# Designing a minibinder against an Actinomycetospora homeodomain-like domain-containing protein

Target sequence: MSDSNWRGRASCRGVDPELFFPESSDEPLVRKQVAAAKAVCRVCPVRDRCLADALLRLPHGIAGGLTEQERRRVRSADSLARADTPRWQALLDAGRSHPEIAHECGVTVRTVDRWVSRLREEVASGRGDPR

Starting binder: GLRELFERVLRVLSDEEARKDVESMRQFIEYYAKLRAEGRATEDQRWYAIRKVMAVIKILRKQLRKNPTPEIRELIEKLKKVMKKFQ

Folding the sequences together gives this model.
């Protein structure tokens, strides 16, 4: 069974969270802050899992050893397979709650409620009314 | 409370994408605060809530550079207090 509390082993626990949210500038102090945050992530035993999670769910801050800009570049280069199953539905199938799905997808809980209702309606009617 | 604080945050943001981003983060932060008060919050949810508050602070810092007002400074300080409560 997967470790459900893997964040308990993260090296960033107990570190001031502001360290991971540098300003968007090229000033020497900001570059030093970025390097310090990356050094914490570099020794983190769950770094790779954190990065995979952050690529999916974290648009802001340093996570998994990468800045938000670096993660944006990774996402763009990947060209993302938008599978037949939308990301929110994959999270739902994995047992995530509506607020967690909203968080993951960057939408309101009401939006997720509508998505789930529409899906249930489509399943019940054998493919939904196209209009 | 948090609702009033985020309403003020949304009013000072000029960028529509920033407003949408903050609105989404507000939804989770308010949800987490409820779970925390009920003793039902998980460590993973706490971790995300703290980082979302920090993301709102970063967005406000960007706004502060464009429009340096005491209100934006005050909002940042209030959000820092929220983040510390979640720690």
């Amino acid at each position: 069974m997967s470790d459900s509390n893997w964040r308990g082993r993260a090296s960033c626990r107990g570190v001031d969270p502001e360290l991971f949210f540098p300003e968007s500038s090229d000033e020497p102090l900001v570059r030093k802050q970025v390097a310090a945050a990356k050094a914490v992530c570099r020794v983190c035993p769950v770094r790779d899992r954190c990065l995979a999670d952050a690529l999916l769910r974290l648009p802001h801050g340093i996570a998994g050893g990468l800045t938000e800009q670096e993660r944006r570049r990774v996402r763009s280069a990947d060209s993302l397979a938008r599978a037949d199953t939308p990301r929110w539905q994959a999270l739902l199938d994995a047992g995530r709650s509506h607020p967690e799905i909203a968080h993951e997808c960057g939408v309101t809980v009401r939006t997720v409620d509508r998505w789930v209702s529409r899906l249930r309606e489509e399943v019940a009617s054998g493919r939904g009314d196209p209009r | 409370g948090l609702r009033e604080l985020f309403e003020r945050v949304l009013r000072v943001l000029s960028d529509e994408e920033a407003r949408k981003d903050v609105e989404s983060m507000r939804q989770f932060i308010e949800y987490y605060a409820k779970l925390r008060a009920e003793g039902r919050a998980t460590e993973d949810q706490r971790w995300y809530a703290i980082r979302k508050v920090m993301a709102v602070i970063k967005i406000l810092r960007k706004q502060l550079r464009k429009n340096p007002t005491p209100e934006i400074r005050e909002l940042i300080e209030k959000l820092k207090k929220v983040m510390k409560k979640f720690q």

All structures and effects described here were computed, by comparing predicted interfaces, and none was measured.

## 1. F28M, D44Q and K58E

This design combined F28M in binder helix 2 with D44Q and K58E in helix 3, and predicted binding was reduced. The binder lost contact with target H103 at position 28, and its salt bridge to target R7 became a simple packing contact. E58 lacked the lysine's salt bridge to target E68 and hydrogen bond to the target P22 backbone. Any of these losses could have contributed.

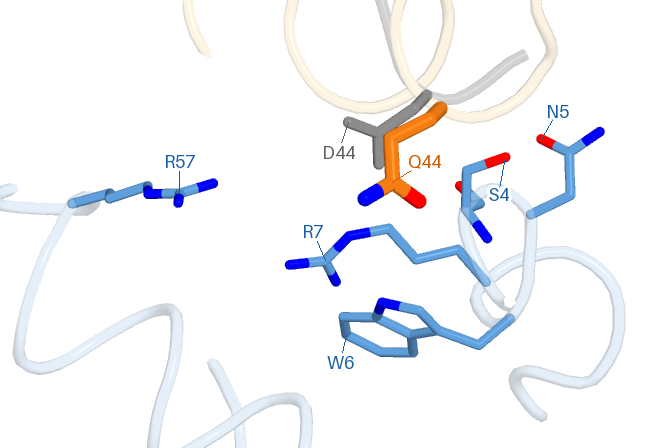
Binder mutation D44Q near target R7 and R57, with the old side chain gray, the new one orange and target residues blue. Dashes in these pictures mark polar contacts in a single prediction; a bond that most other predictions lack is treated as absent in the text.

## 2. S24F

With S24F in helix 2, the modelled interaction got weaker than that of the incumbent, the best design so far. The serine had made no lasting contact, whereas the phenylalanine rested against target R57, and further packing appeared along binder helix 3. These gains did not explain the decline.

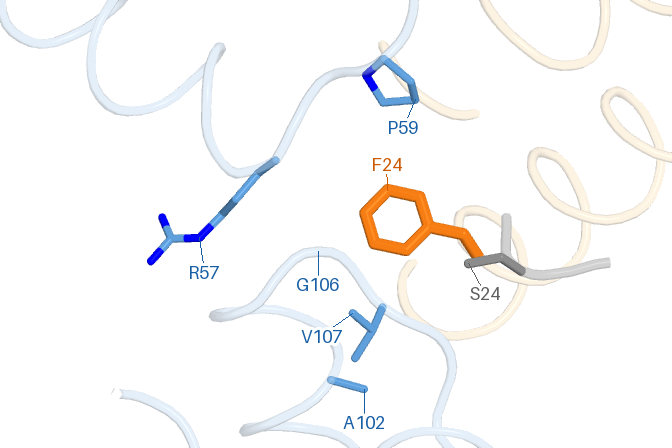
Binder mutation S24F, with target R57, P59 and V107.

## 3. D21N, E43M and K80W

Together, D21N in helix 2, E43M in helix 3 and K80W in helix 4 were predicted to be damaging. N21 lost the aspartate's hydrogen bond to target H60, M43 settled against target N5, and W80 remained peripheral. The bridge from binder K58 to target E68 also disappeared. The lost polar contacts may have outweighed the new packing.

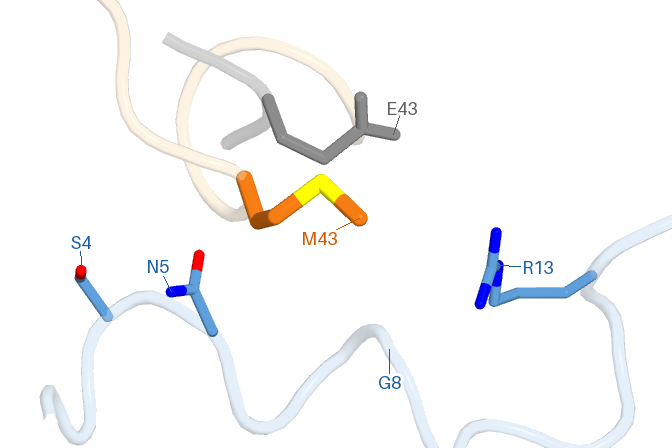
Binder mutation E43M, with target N5 and R13.

## 4. D21G, K58P and R65F

The predicted effect of D21G in helix 2, with K58P and R65F in helix 3, was negative. The original residues had engaged target H60, P22, E68 and E23, but no replacement held a contact. Binder R61 also lost its bridge to target E18. Glycine and proline tend to destabilize helices, which may have added to the cost.

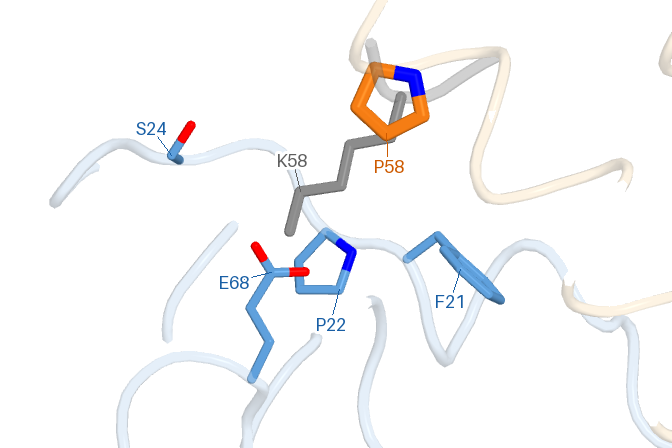
Binder mutation K58P, with target P22 and E68.

## 5. D44E and K58L

Two helix 3 mutations, D44E and K58L, weakened the modelled interaction. The longer E44 lost the bridge to target R7 and lay near target D53, where like charges could repel. L58 leaned against target E23 but could not reproduce the lysine's bonds to target P22 and E68. Either change could have been responsible.

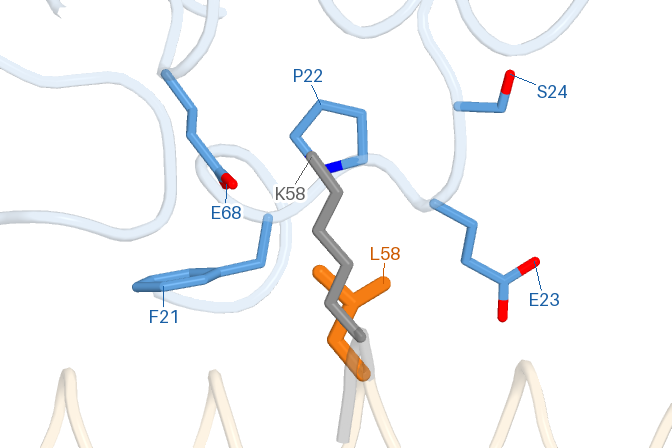
Binder mutation K58L, with target P22, E23 and E68.

## 6. S24I

S24I in helix 2 left predicted binding essentially unchanged. Unlike serine, isoleucine reached target G106 and V107. As with phenylalanine, added hydrophobic contact here brought no evident benefit, and the starting binder remained the incumbent.

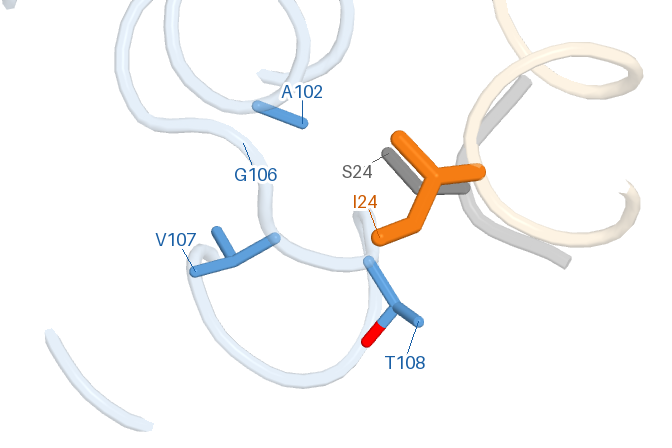
Binder mutation S24I, with target G106 and V107.

## 7. M54Y

M54Y in helix 3 was predicted to be severely damaging. Tyrosine met the same target residues as methionine: P17, E18 and F21. Elsewhere, however, binder D21 lost its hydrogen bond to target H60, and binder R51 lost its bond to the target I62 backbone. The rigid ring probably fitted less well than the flexible methionine, disturbing the surrounding interface.

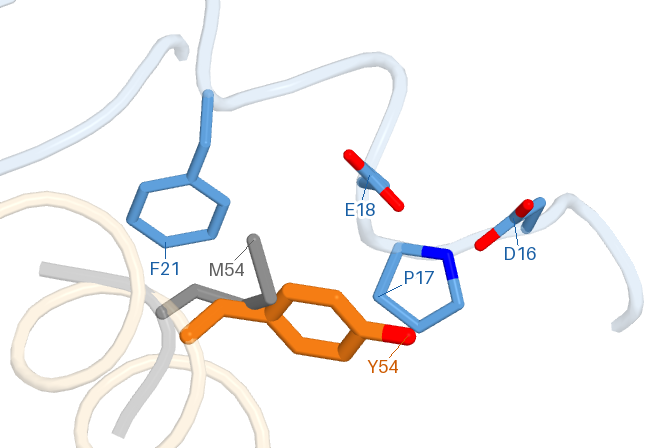
Binder mutation M54Y, with target P17, E18 and F21.

## 8. Y48E and R61K

Predicted binding fell when Y48E and R61K were introduced into helix 3. Y48 had hydrogen-bonded to target R7, D53 and R57 while lying against R57, L58 and H103. Glutamate formed salt bridges with target R57 and R96, but gave up the aromatic packing and approached the like-charged target E104. The bridges from binder positions 61 and 44 to target E18 and R7 were also lost, so the cost could not be assigned to position 48 alone.

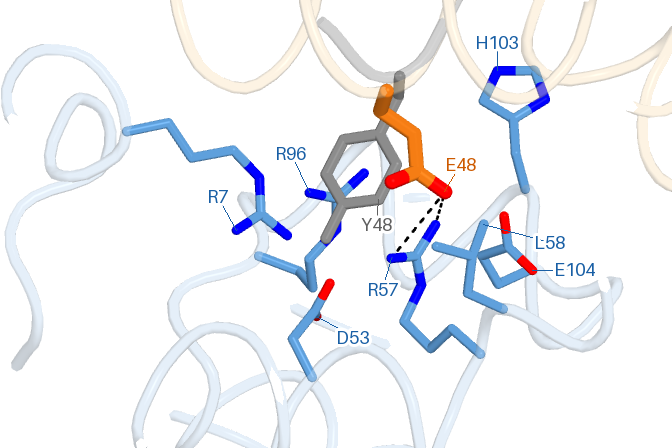
Binder mutation Y48E, with target R57, L58, R96 and E104.

## 9. I50D, A55G and R61K

The helix 3 mutations I50D, A55G and R61K had a negative predicted effect. This time K61 preserved the bridge to target E18. D50 still met target P17, but placed a charge against a nonpolar ring, while glycine removed the alanine's contact with target H60. Binder R51 also lost its bond to the target backbone. Poorer hydrophobic packing was one plausible cause.

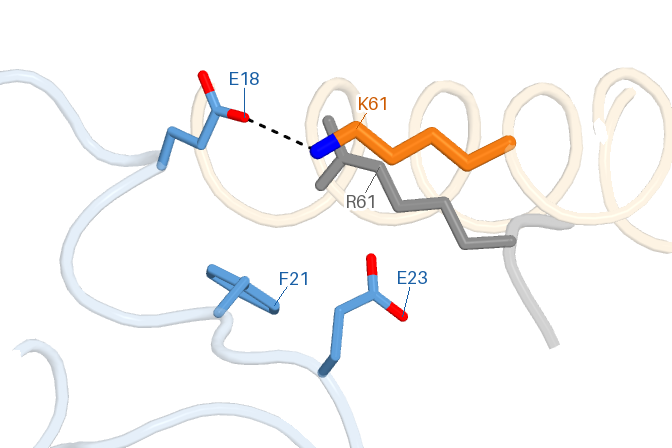
Binder mutation R61K, with target E18, F21 and E23.

## 10. Q45E

Q45E in helix 3 was predicted to be tolerated, with no clear gain. Neither side chain made a persistent contact with the target, which probably explained why the added charge mattered little. The incumbent was retained.

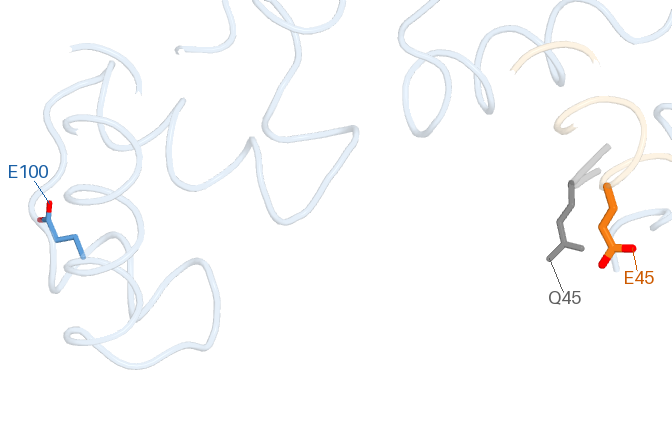
Binder mutation Q45E, with target E100.

## 11. R65Q

After R65Q in helix 3, the modelled interaction was about as strong as before, and the mutation was not kept. Glutamine only grazed target E23, with which arginine had formed a salt bridge. That bridge appeared dispensable, although new packing by binder D44 and W47 may have offset its loss.

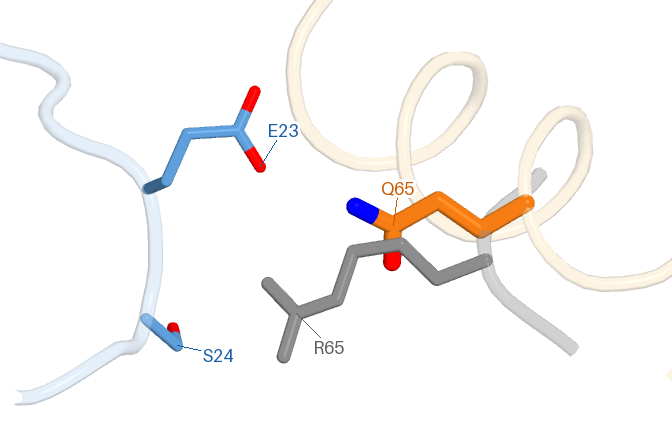
Binder mutation R65Q, with target E23 and S24.

## 12. I59V

The predicted effect of I59V in helix 3 was neutral. Neither residue consistently touched the target, so shortening the side chain apparently cost little. The starting binder again stayed in place.

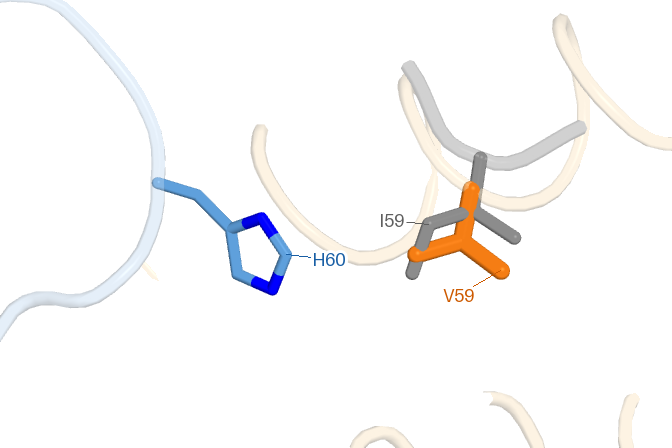
Binder mutation I59V, with target H60.

## 13. R51K and R65G

Pairing R51K with R65G in helix 3 reduced predicted binding. R51 had lain against target F21 and hydrogen-bonded to the target I62 backbone, whereas lysine made only glancing contacts. G65 lost the bridge to target E23. The binder shifted, drawing its W47 and Y48 away from target L58. Because R65Q had been tolerated, suspicion fell on the lost guanidinium group at position 51, although glycine could also have loosened the helix.

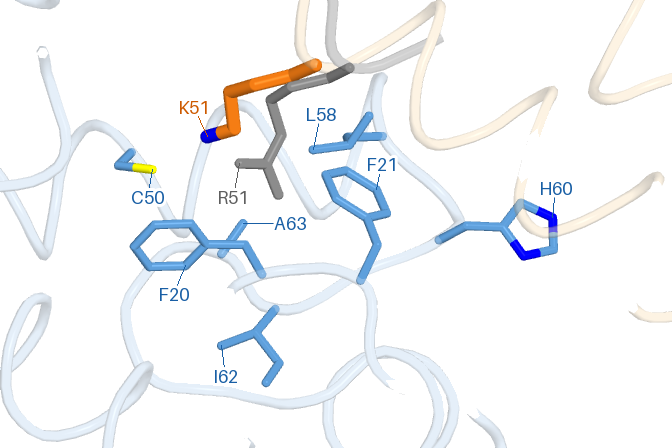
Binder mutation R51K, with target F21, L58 and I62.

## 14. D44Q, K52M and R61I

With D44Q, K52M and R61I, all in helix 3, the modelled interaction became much weaker. The salt bridges from position 44 to target R7 and from position 61 to target E18 both vanished. Position 52 lost only a marginal contact with target H103. Removing charge pairs at well-separated points on the helix may have explained the size of the decline.

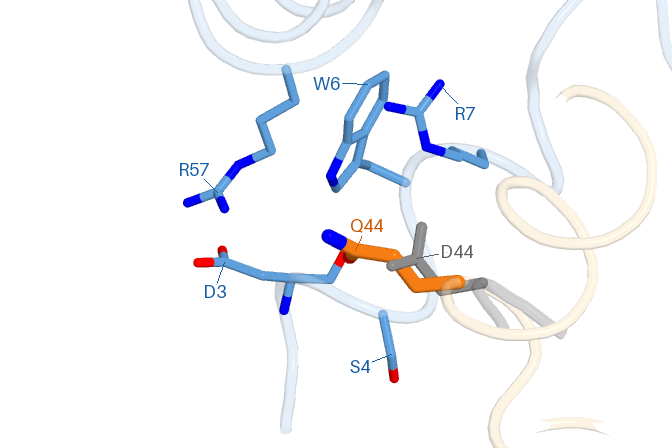
Binder mutation D44Q, with target W6, R7 and R57.

## 15. K58R

K58R in helix 3 improved predicted binding. Arginine kept the hydrogen bond to the target P22 backbone and the bridge to target E68, while binder R51 gained contact with target F20. The broader guanidinium group may have fitted this site better, though its polar partners were unchanged. This design became the incumbent.

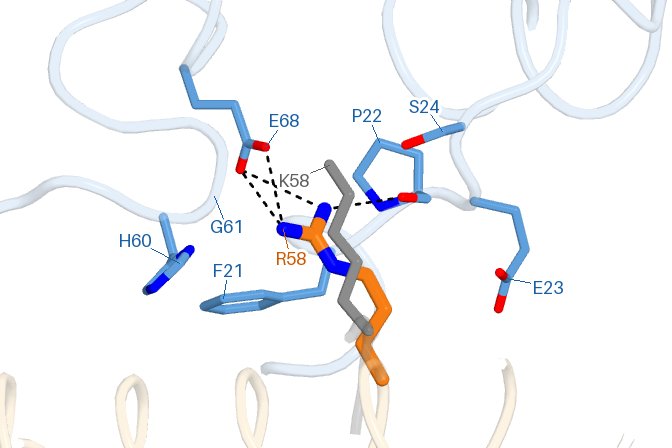
Binder mutation K58R, with target F21, P22 and E68.

## 16. Q45D and K52L

Adding Q45D and K52L to helix 3 of the K58R incumbent was predicted to be advantageous. Neither position had been steadily engaged, but D45 now hydrogen-bonded to target H103 and L52 brushed target L58. Binder D44 and Y48 gained polar contacts with target R57, and binder R51 met target L58, while hydrogen bonds to target D53 and I62 were lost.

The shorter aspartate may have placed its carboxylate better than glutamate had in design 10, but its effect was not separated from that of K52L. Both mutations were carried forward.

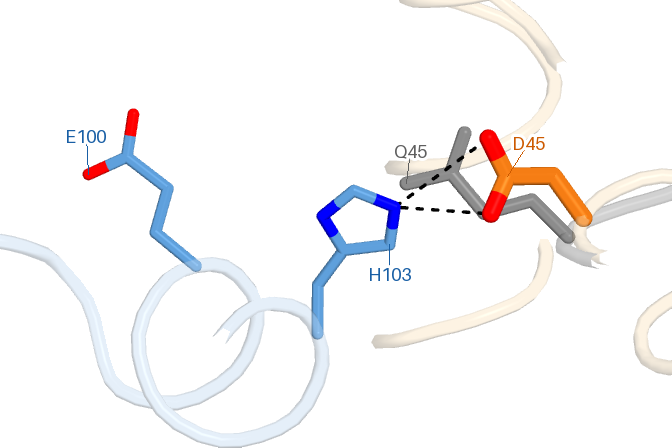
Binder mutation Q45D, with target E100 and H103.

## 17. M25I, R58K and P68D

M25I in helix 2, the reversion R58K in helix 3 and P68D in the following loop strengthened the modelled interaction. I25 lost the methionine's contact with target H60, and binder position 68 stayed clear of the target. K58 retained the bonds to target P22 and E68 but lacked arginine's packing against target F21. Binder S24 gained a hydrogen bond to the target V109 backbone, suggesting that helix 2 had settled differently. No single mutation could be credited, and all were kept.

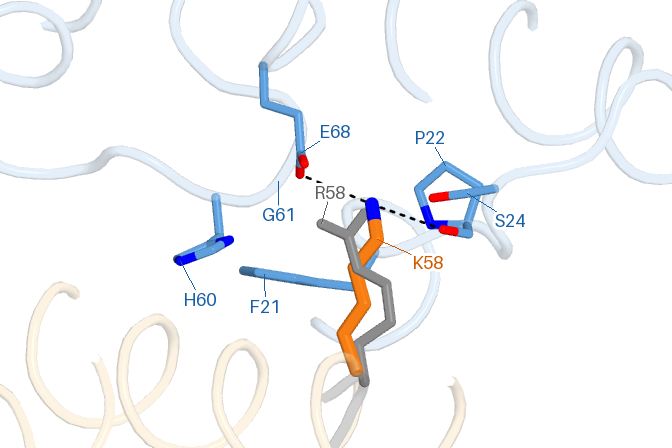
Binder mutation R58K, with target F21, P22 and E68.

## What the predictions favored

Design 17 was the best overall, with a confidently modelled interface and predicted binding far above that of the start. It carried M25I, Q45D, K52L and P68D.

Final binder: GLRELFERVLRVLSDEEARKDVESIRQFIEYYAKLRAEGRATEDDRWYAIRLVMAVIKILRKQLRKNDTPEIRELIEKLKKVMKKFQ

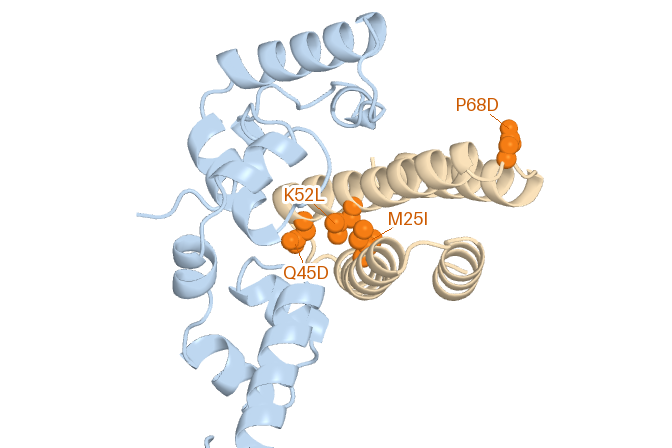
The final complex, with the target pale blue, the binder pale orange and side chains that differ from the start as orange spheres.

The predictions favored a binder anchored through helix 3, with aromatic W47 and Y48 against target L58 and its surroundings, nonpolar I50 against target P17, and flexible M54 across target P17, E18 and F21. Arginine at binder position 51 and a small alanine at 55 completed this surface.

Complementary charges flanked it: aspartate at binder position 44 for target R7 and R57, lysine or arginine at 58 for target E68, and a basic residue at 61 for target E18. Binder D45 supplied a hydrogen bond to target H103. On binder helix 2, the final model placed F28 against target H103, D21 against H60 and R110, and S24 against the backbone of V109 and R110.

The clearest single mutations to avoid were M54Y and, less severely, S24F. Designs that removed the charges at binder positions 21, 44, 58 or 61, or replaced Y48 or R51, also had weaker predicted binding, although each carried other mutations. Binder positions 59 and 65 appeared more forgiving, accepting valine and glutamine respectively.